# Antibody Fv substitutions against an Acinetobacter AlpA-family transcriptional regulator

Target: MISNTAFDIVVNGIVLKPLRLKKKEVCDYLEFSVEQLRKVSMNDESFPRPIKTGSTRQSGVYYDFNEITVWKEKNYGK

Starting Fv (chains H: and L:, each numbered sequentially; unprefixed residues are the target's): VH: QVQLVQSGAEVKKPGSSVKVSCKASGGAIRFYFYGWVRQAPGQGLEWMGVINQIQDITDYPQRFQGRVTITADESTATAYMELRSLRSDDTAVYYCARIRMMFSSGLIFAYWGQGTLVTVSS VL: DIQMTQSPSSLSASVGDRVTITCRASDMIGTRLNWYQHKPGEAPKLLIYSASTLRTGVPSRFSGSGSGTDFTLTINNLQPEDFATYYCQQVYSRVISFGGGTKVEIK

The predicted pose of the binder on its target:
């Protein structure tokens, strides 16, 4: 289970700041089609959940880059 | 699978500069580090520096600070390395690499360009 | 800065041999060490990352071991295509560094 907590990532002493990804950007980063992203979101409980930027229906929805990166390493790190 | 294609060989005079390009085909450039390594004749591999477009970071070893500039253009998926004030001992093959970042493993130089020979002579 | 010391600087071996190349770091780097094969006229090729993890597609005759400061690349059943120079690389510190290289020559 992946915690929905924003955090910094450090690689070789370089701090990766939090970055918000739209769905399309997640697809580009993971090299997934939209359908592949949909399937993994539905079938893998560990896949990061999207986050709303506000409380309204019109609020944008994003993924946290660091959460996606952690997931990517665990699932595609080899 | 990504391929990195570098610009062609160059012959330069001392005191001039060179800018080597590295185009990534088949992949996004934005989410990766791009690094540069050179090898002078008869020598080993020497680290020159890196760019991370996600964080707007460039980092260079002290010996290249002030002489090297590494940049990238997301729209063309191309990274660049410019080395200024060239000297004869800058003659080398210059390689770019796309670097995969991993928390547990650090930076992994998984894909390399074919190399660009830069010859600096009078 | 972390210095990487490789030994030997060169070696000669026959096809079928086992060869061992060592790499020592001047400070603790955990398992943040990569191994590369480099042939003249070609780009370096990643063989092993995280000290012992074989990259997909690299023949299983290559293996890596070690942690902390002392690391080993082993090539079993040496093949003609393994004639190359091998480099270790630490990726622990911000300033990345390579070992001096080990040239493997086929007798």
């Amino acid at each position: 289970m992946i915690s929905n907590t924003a955090f910094d990532i450090v690689v070789n002493g370089i701090v990766l700041k939090p970055l918000r990804l739209k769905k399309k950007e997640v697809c580009d980063y993971l090299e997934f089609s939209v359908e592949q992203l949909r399937k993994v979101s539905m079938n893998d409980e560990s896949f990061p959940r999207p986050i709303k930027t506000g409380s309204t229906r019109q609020s944008g929805v994003y993924y946290d880059f660091n959460e996606i990166t952690v997931w990517k390493e665990k699932n595609y790190g080899k | 699978q990504v391929q990195l294609v570098q610009s062609g060989a160059e012959v330069k005079k001392p005191g001039s500069s060179v800018k080597v390009s590295c185009k990534a085909s088949g992949g996004a450039i934005r989410f990766y580090f791009y690094g540069w390594v050179r090898q002078a004749p008869g020598q080993g591999l020497e680290w020159m520096g890196v760019i991370n477009q996600i964080q707007d970071i460039t980092d260079y070893p002290q010996r290249f600070q002030g002489r090297v500039t590494i940049t990238a253009d997301e729209s063309t998926a191309t990274a660049y390395m410019e080395l200024r004030s060239l000297r004869s001992d800058d003659t080398a093959v210059y390689y770019c690499a796309r670097i995969r970042m991993m928390f547990s493993s650090g930076l992994i130089f998984a894909y390399w360009g074919q190399g660009t020979l830069v010859t600096v002579s009078s | 800065d972390i210095q990487m010391t490789q030994s030997p600087s060169s070696l000669s071996a026959s096809v079928g041999d086992r060869v061992t190349i060592t790499c020592r770091a001047s400070d603790m780097i955990g398992t943040r060490l990569n191994w590369y094969q480099h042939k003249p006229g070609e780009a370096p090729k990643l063989l092993i990352y995280s000290a012992s993890t074989l990259r997909t597609g690299v023949p299983s005759r290559f293996s890596g071991s070690g942690s902390g400061t002392d690391f080993t690349l082993t090539i079993n059943n040496l093949q003609p295509e393994d004639f190359a120079t091998y480099y270790c690389q630490q990726v622990y510190s911000r300033v990345i560094s390579f070992g001096g290289g080990t040239k493997v020559e086929i007798k």

All structures and binding effects here were computed rather than measured.

## L:V91S

After V to S at position 91 in CDR-L3, the binder showed a gain in predicted affinity over the starting design. Both residues hydrogen-bonded to N12 through their backbone. Elsewhere, L:R94 gained packing on I14 and H:F31 lost contact with F65. These shifts did not clearly explain the gain. The candidate became the running best.

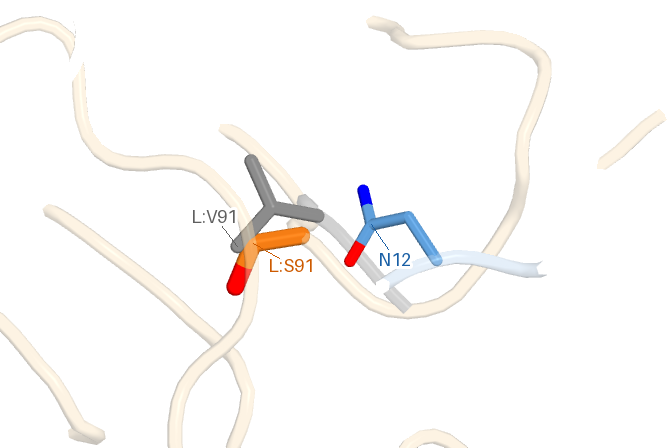
L:V91S beside N12, with the old side chain gray, the new one orange and target residues blue. Here and below, any dashes link polar atoms that lie close in one sampled model; the text follows the consensus of the predictions, so the two can differ.

## H:S104R and L:R32H

S to R at position 104 in CDR-H3, with R to H at position 32 in CDR-L1, sent predicted binding far below the running best. H:S104 had hydrogen-bonded to E73, while L:R32 had only grazed N12. The candidate had no reliable pose. Arginine could pair with glutamate in principle but may have been too long here, although neither substitution was isolated.

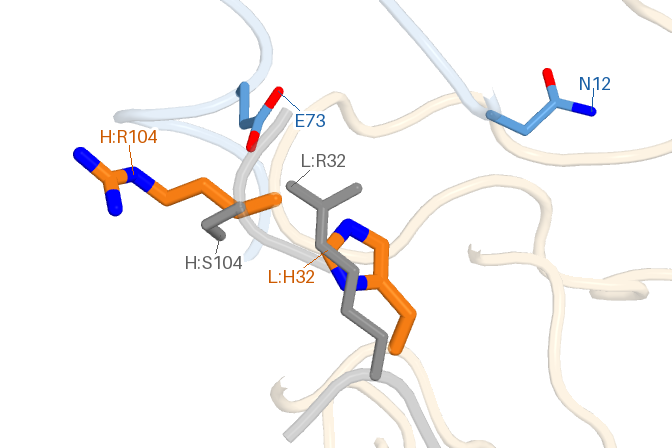
H:S104R and L:R32H with N12 and E73.

## H:F31V

By the model's reckoning, the variant with F to V at position 31 in CDR-H1 was a much weaker binder than the running best. The ring had lain against L21, E25 and Y29, and with valine the complex could not be placed confidently. A short, β-branched side chain probably covered too little of this surface.

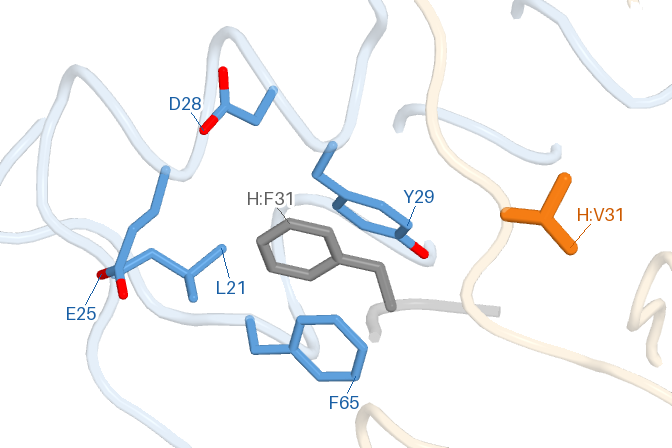
H:F31V laid onto the earlier pose, with L21, E25, D28, Y29 and F65.

## H:Q55E and H:L107H

For Q to E at position 55 in CDR-H2 plus L to H at position 107 in CDR-H3, the computed verdict was much worse binding. H:Q55 had rested on L16, L19 and F65 and hydrogen-bonded to the K17 backbone, while H:L107 had covered V11 and N12. No dependable pose emerged. Either added charge or added polarity could have been costly beside these hydrophobic residues.

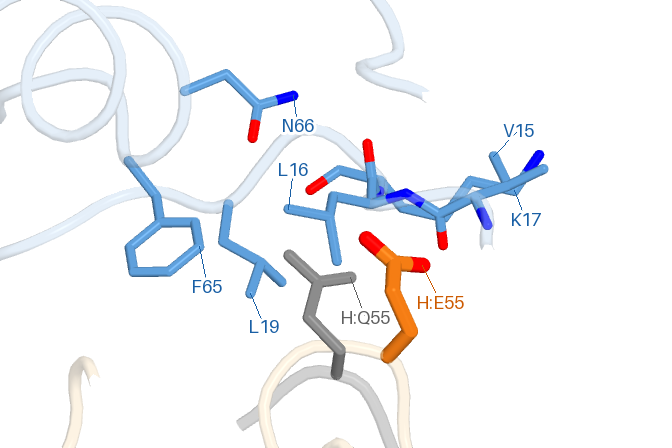
H:Q55E laid onto the earlier pose, with L16, K17, L19 and F65.

## H:F103Y and H:L107I

F to Y at position 103 and L to I at position 107, both in CDR-H3, brought a steep decline in predicted affinity. H:F103 had nestled among I9, V11, T69, V70 and E73, with H:L107 against V11 and N12. The candidate's placement was uncertain. A hydroxyl may have crowded the largely nonpolar site, or isoleucine's branching may have distorted the loop.

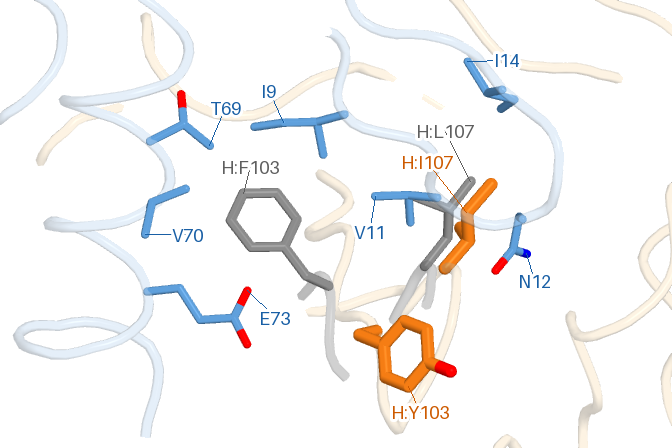
H:F103Y and H:L107I laid onto the earlier pose, with I9, V11, N12, T69, V70 and E73.

## H:M102L and H:F103I

After M to L at position 102 and F to I at position 103 in CDR-H3, predicted affinity rose above the running best. H:L102 kept methionine's packing on E73 but not G77. H:I103 retained I9, V70 and E73, including the backbone hydrogen bond to E73, while giving up V11 and T69. Compact aliphatic side chains may have fitted more comfortably, though neither could be credited alone. Both were carried forward.

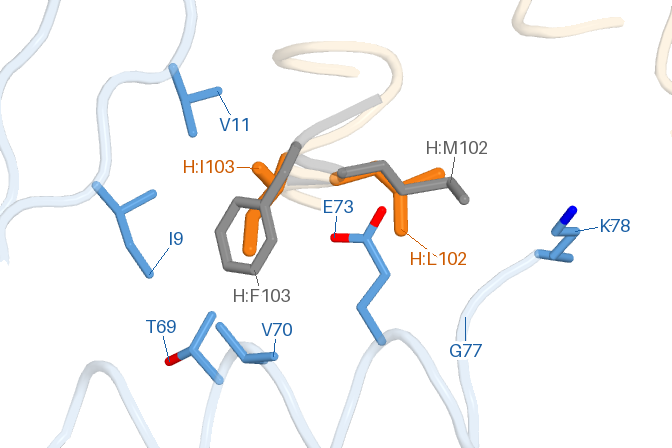
H:M102L and H:F103I with I9, V11, T69, V70, E73 and G77.

## H:L102G and L:Y92A

With L to G at position 102 in CDR-H3 and Y to A at position 92 in CDR-L3, modelled binding was down against the running best. Leucine's packing on E73 gave way to glancing contact with V11 and E73, and H:R100 lost its hydrogen bond to the K78 backbone. L:Y92 had brushed N12 and G13, whereas alanine brushed only N12. Lost packing and a looser CDR-H3 were plausible causes.

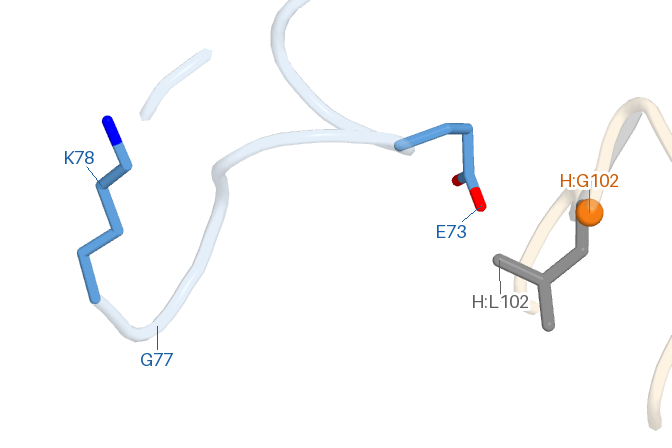
H:L102G with E73, G77 and K78.

## H:I57V and L:Y49W

The model rated I to V at position 57 in CDR-H2, combined with Y to W at position 49 in the light-chain framework, weaker than the running best. Valine lost isoleucine's contact with I14. L:Y49 had packed against K78 and hydrogen-bonded to its backbone, but tryptophan merely skimmed G77. Either loss could have mattered.

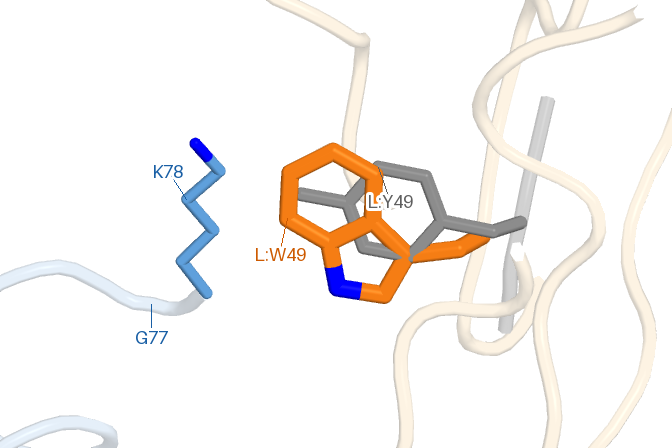
L:Y49W with G77 and K78.

## H:I57N and L:Y49Q

At the same sites, the predicted verdict on I to N at position 57 and Y to Q at position 49 was worse binding. H:N57 made no lasting target contact, and L:Q49 only grazed G77 and K78. H:Y32 also let go of Y29, and H:L107 lost its backbone hydrogen bond to N12. Polar amides apparently did not replace the packing of the original pair.

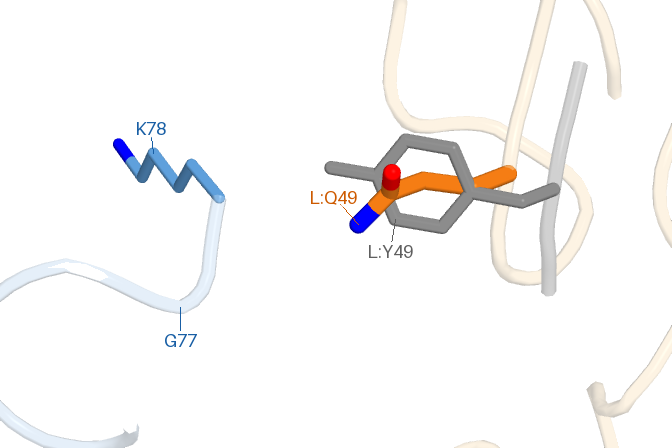
L:Y49Q with G77 and K78.

## H:G106P

G to P at position 106 in CDR-H3 caused a large decline in computed affinity. Glycine had made only faint contact with V11 and N12, yet proline left the binding geometry unresolved. The loop probably needed glycine's backbone freedom or lack of bulk.

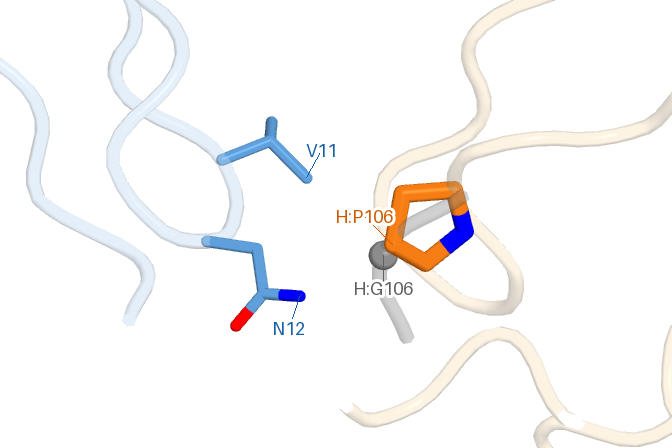
H:G106P with V11 and N12.

## H:F31L and L:Y92N

After F to L at position 31 in CDR-H1 and Y to N at position 92 in CDR-L3, predicted affinity was about level with the running best. Leucine lost the ring's packing on E25, D28 and Y29, while L:N92 turned a marginal contact into a backbone-to-backbone hydrogen bond with G13.

The pose shifted. H:R30 traded its E25 salt bridge for one with D28, approaching the like-charged K24, and H:R100 paired with E31. H:Y32 lost its bond to Y29, and H:F33 left I14. Gains seemed to offset losses, so the ring was dispensable in this combination. The running best stayed unchanged.

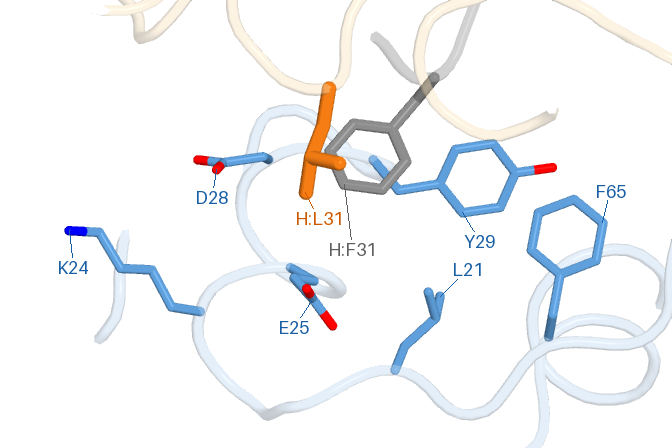
H:F31L with K24, E25, D28 and Y29.

## H:Y32W

Y to W at position 32 in CDR-H1 pushed predicted binding far down. Tyrosine had packed on Y29 and hydrogen-bonded to its backbone, whereas tryptophan held no stable contact. H:I54 left L19, H:I57 left I14, and the H:R98 salt bridge to E31 broke. H:Q55 gained packing on K17, but H:R100 neared the like-charged K72. The larger ring, lacking a hydroxyl, seemed to unsettle much of the interface.

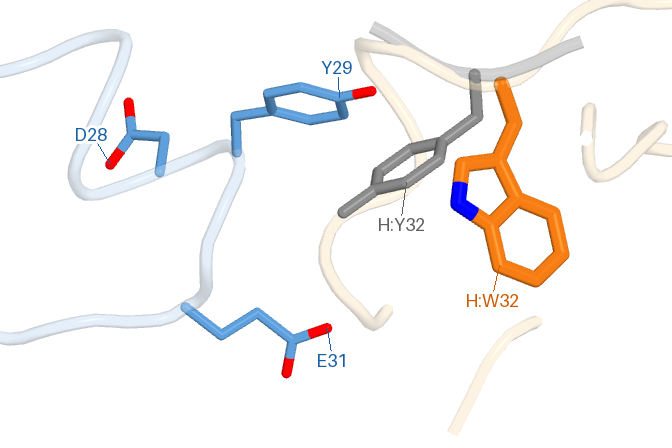
H:Y32W with D28, Y29 and E31.

## H:G106F and L:R94L

The model judged G to F at position 106 in CDR-H3, with R to L at position 94 in CDR-L3, far weaker than the running best. L:R94 had hydrogen-bonded to the N12 and G13 backbones and leaned on I14. No trustworthy pose remained. Leucine's lack of side-chain donors could have contributed, as could a ring replacing H:G106 beside V11 and N12.

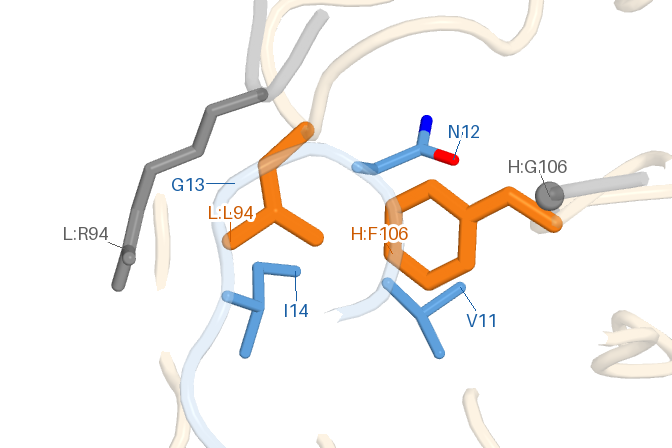
H:G106F and L:R94L laid onto the earlier pose, with V11, N12, G13 and I14.

## H:L107R and L:Y92G

For L to R at position 107 in CDR-H3 plus Y to G at position 92 in CDR-L3, the computed verdict was far worse binding. H:L107 had packed on N12 and bonded to it through its backbone, while L:Y92 lay at the fringe of N12 and G13. The model could not dock the candidate reliably. A long, charged residue may have fitted poorly, or glycine may have loosened CDR-L3.

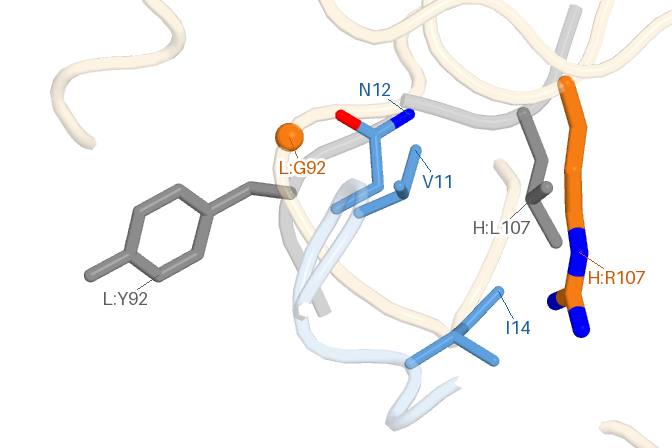
H:L107R and L:Y92G with V11, N12 and I14.

## H:N52L and H:D59E

N to L at position 52 and D to E at position 59, both in CDR-H2, improved predicted affinity over the running best. H:N52 had made no consistent contact, but leucine packed on L16. H:E59, longer by a methylene, rested on I14, which aspartate had scarcely reached. Fuller coverage of this hydrophobic strand apparently outweighed losing H:F33's contact with L16 and L:Y49's hydrogen bond to K78. Both substitutions were kept.

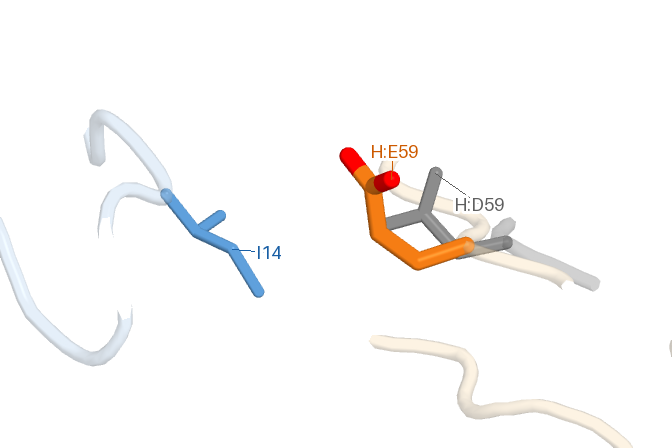
H:D59E beside I14.

## L:S93T

After S to T at position 93 in CDR-L3, predicted affinity was on a par with the running best. Both residues hydrogen-bonded to N12 through their backbone, so the extra methyl seemed to add little. Serine was retained.

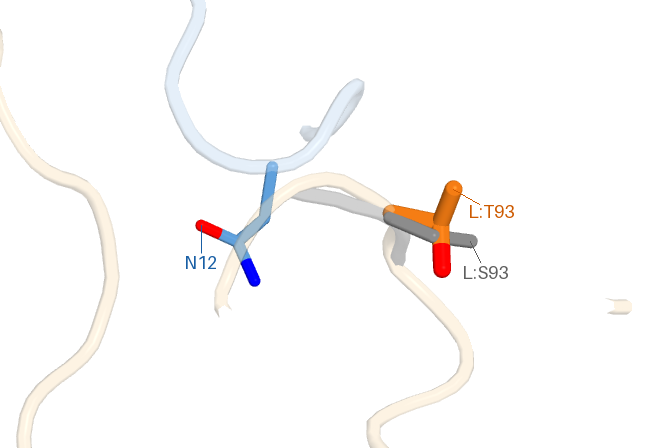
L:S93T beside N12.

## The resulting design

The overall best carried L:V91S, H:M102L, H:F103I, H:N52L and H:D59E. It had a confidently modelled interface and was predicted to bind far better than the start.

Final Fv: VH: QVQLVQSGAEVKKPGSSVKVSCKASGGAIRFYFYGWVRQAPGQGLEWMGVILQIQDITEYPQRFQGRVTITADESTATAYMELRSLRSDDTAVYYCARIRMLISSGLIFAYWGQGTLVTVSS VL: DIQMTQSPSSLSASVGDRVTITCRASDMIGTRLNWYQHKPGEAPKLLIYSASTLRTGVPSRFSGSGSGTDFTLTINNLQPEDFATYYCQQSYSRVISFGGGTKVEIK

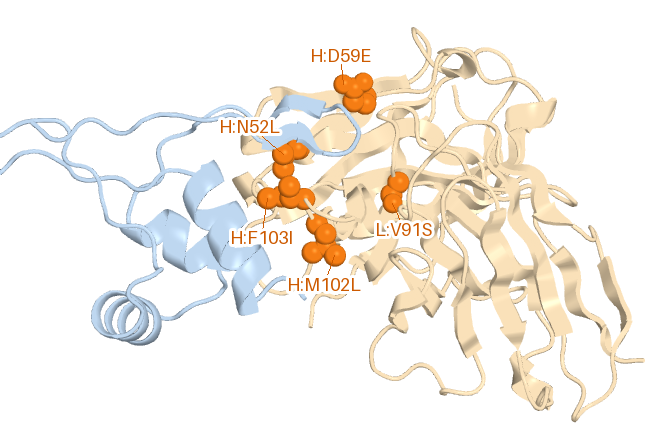
The final complex, with the target pale blue, the binder pale orange and side chains that differ from the start as orange spheres.

## What the predictions favored

The predictions favored nonpolar coverage of the target's strands: H:M101 on V11 and L16, H:L52 on L16, and H:F33, H:I57 and the stem of H:E59 on I14. H:I54 covered L19 and F65, beside neutral H:Q55, which bonded to the K17 backbone. Around I9, V70 and E73, the preferred arrangement was aliphatic H:L102 and H:I103, followed by small, polar H:S104.

The N12–G13 turn took hydrogen bonds from H:L107, L:S93 and L:R94, largely through their backbones, and L:S93 tolerated threonine. Aromatic H:F31 and H:Y32 suited Y29. Arginines H:R30 and H:R98 paired with E25 and E31, while H:R100 bonded to the G77 and K78 backbone.

The clearest substitutions to avoid were H:F31V, H:Y32W and H:G106P, each sharply unfavorable alone in the model. Paired substitutions also argued, less directly, against replacing H:L107, H:I57, L:Y49 or L:R94, adding charge at H:Q55, stripping the side chain from H:L102, using tyrosine in place of H:I103, or adding bulk at H:S104 or H:G106.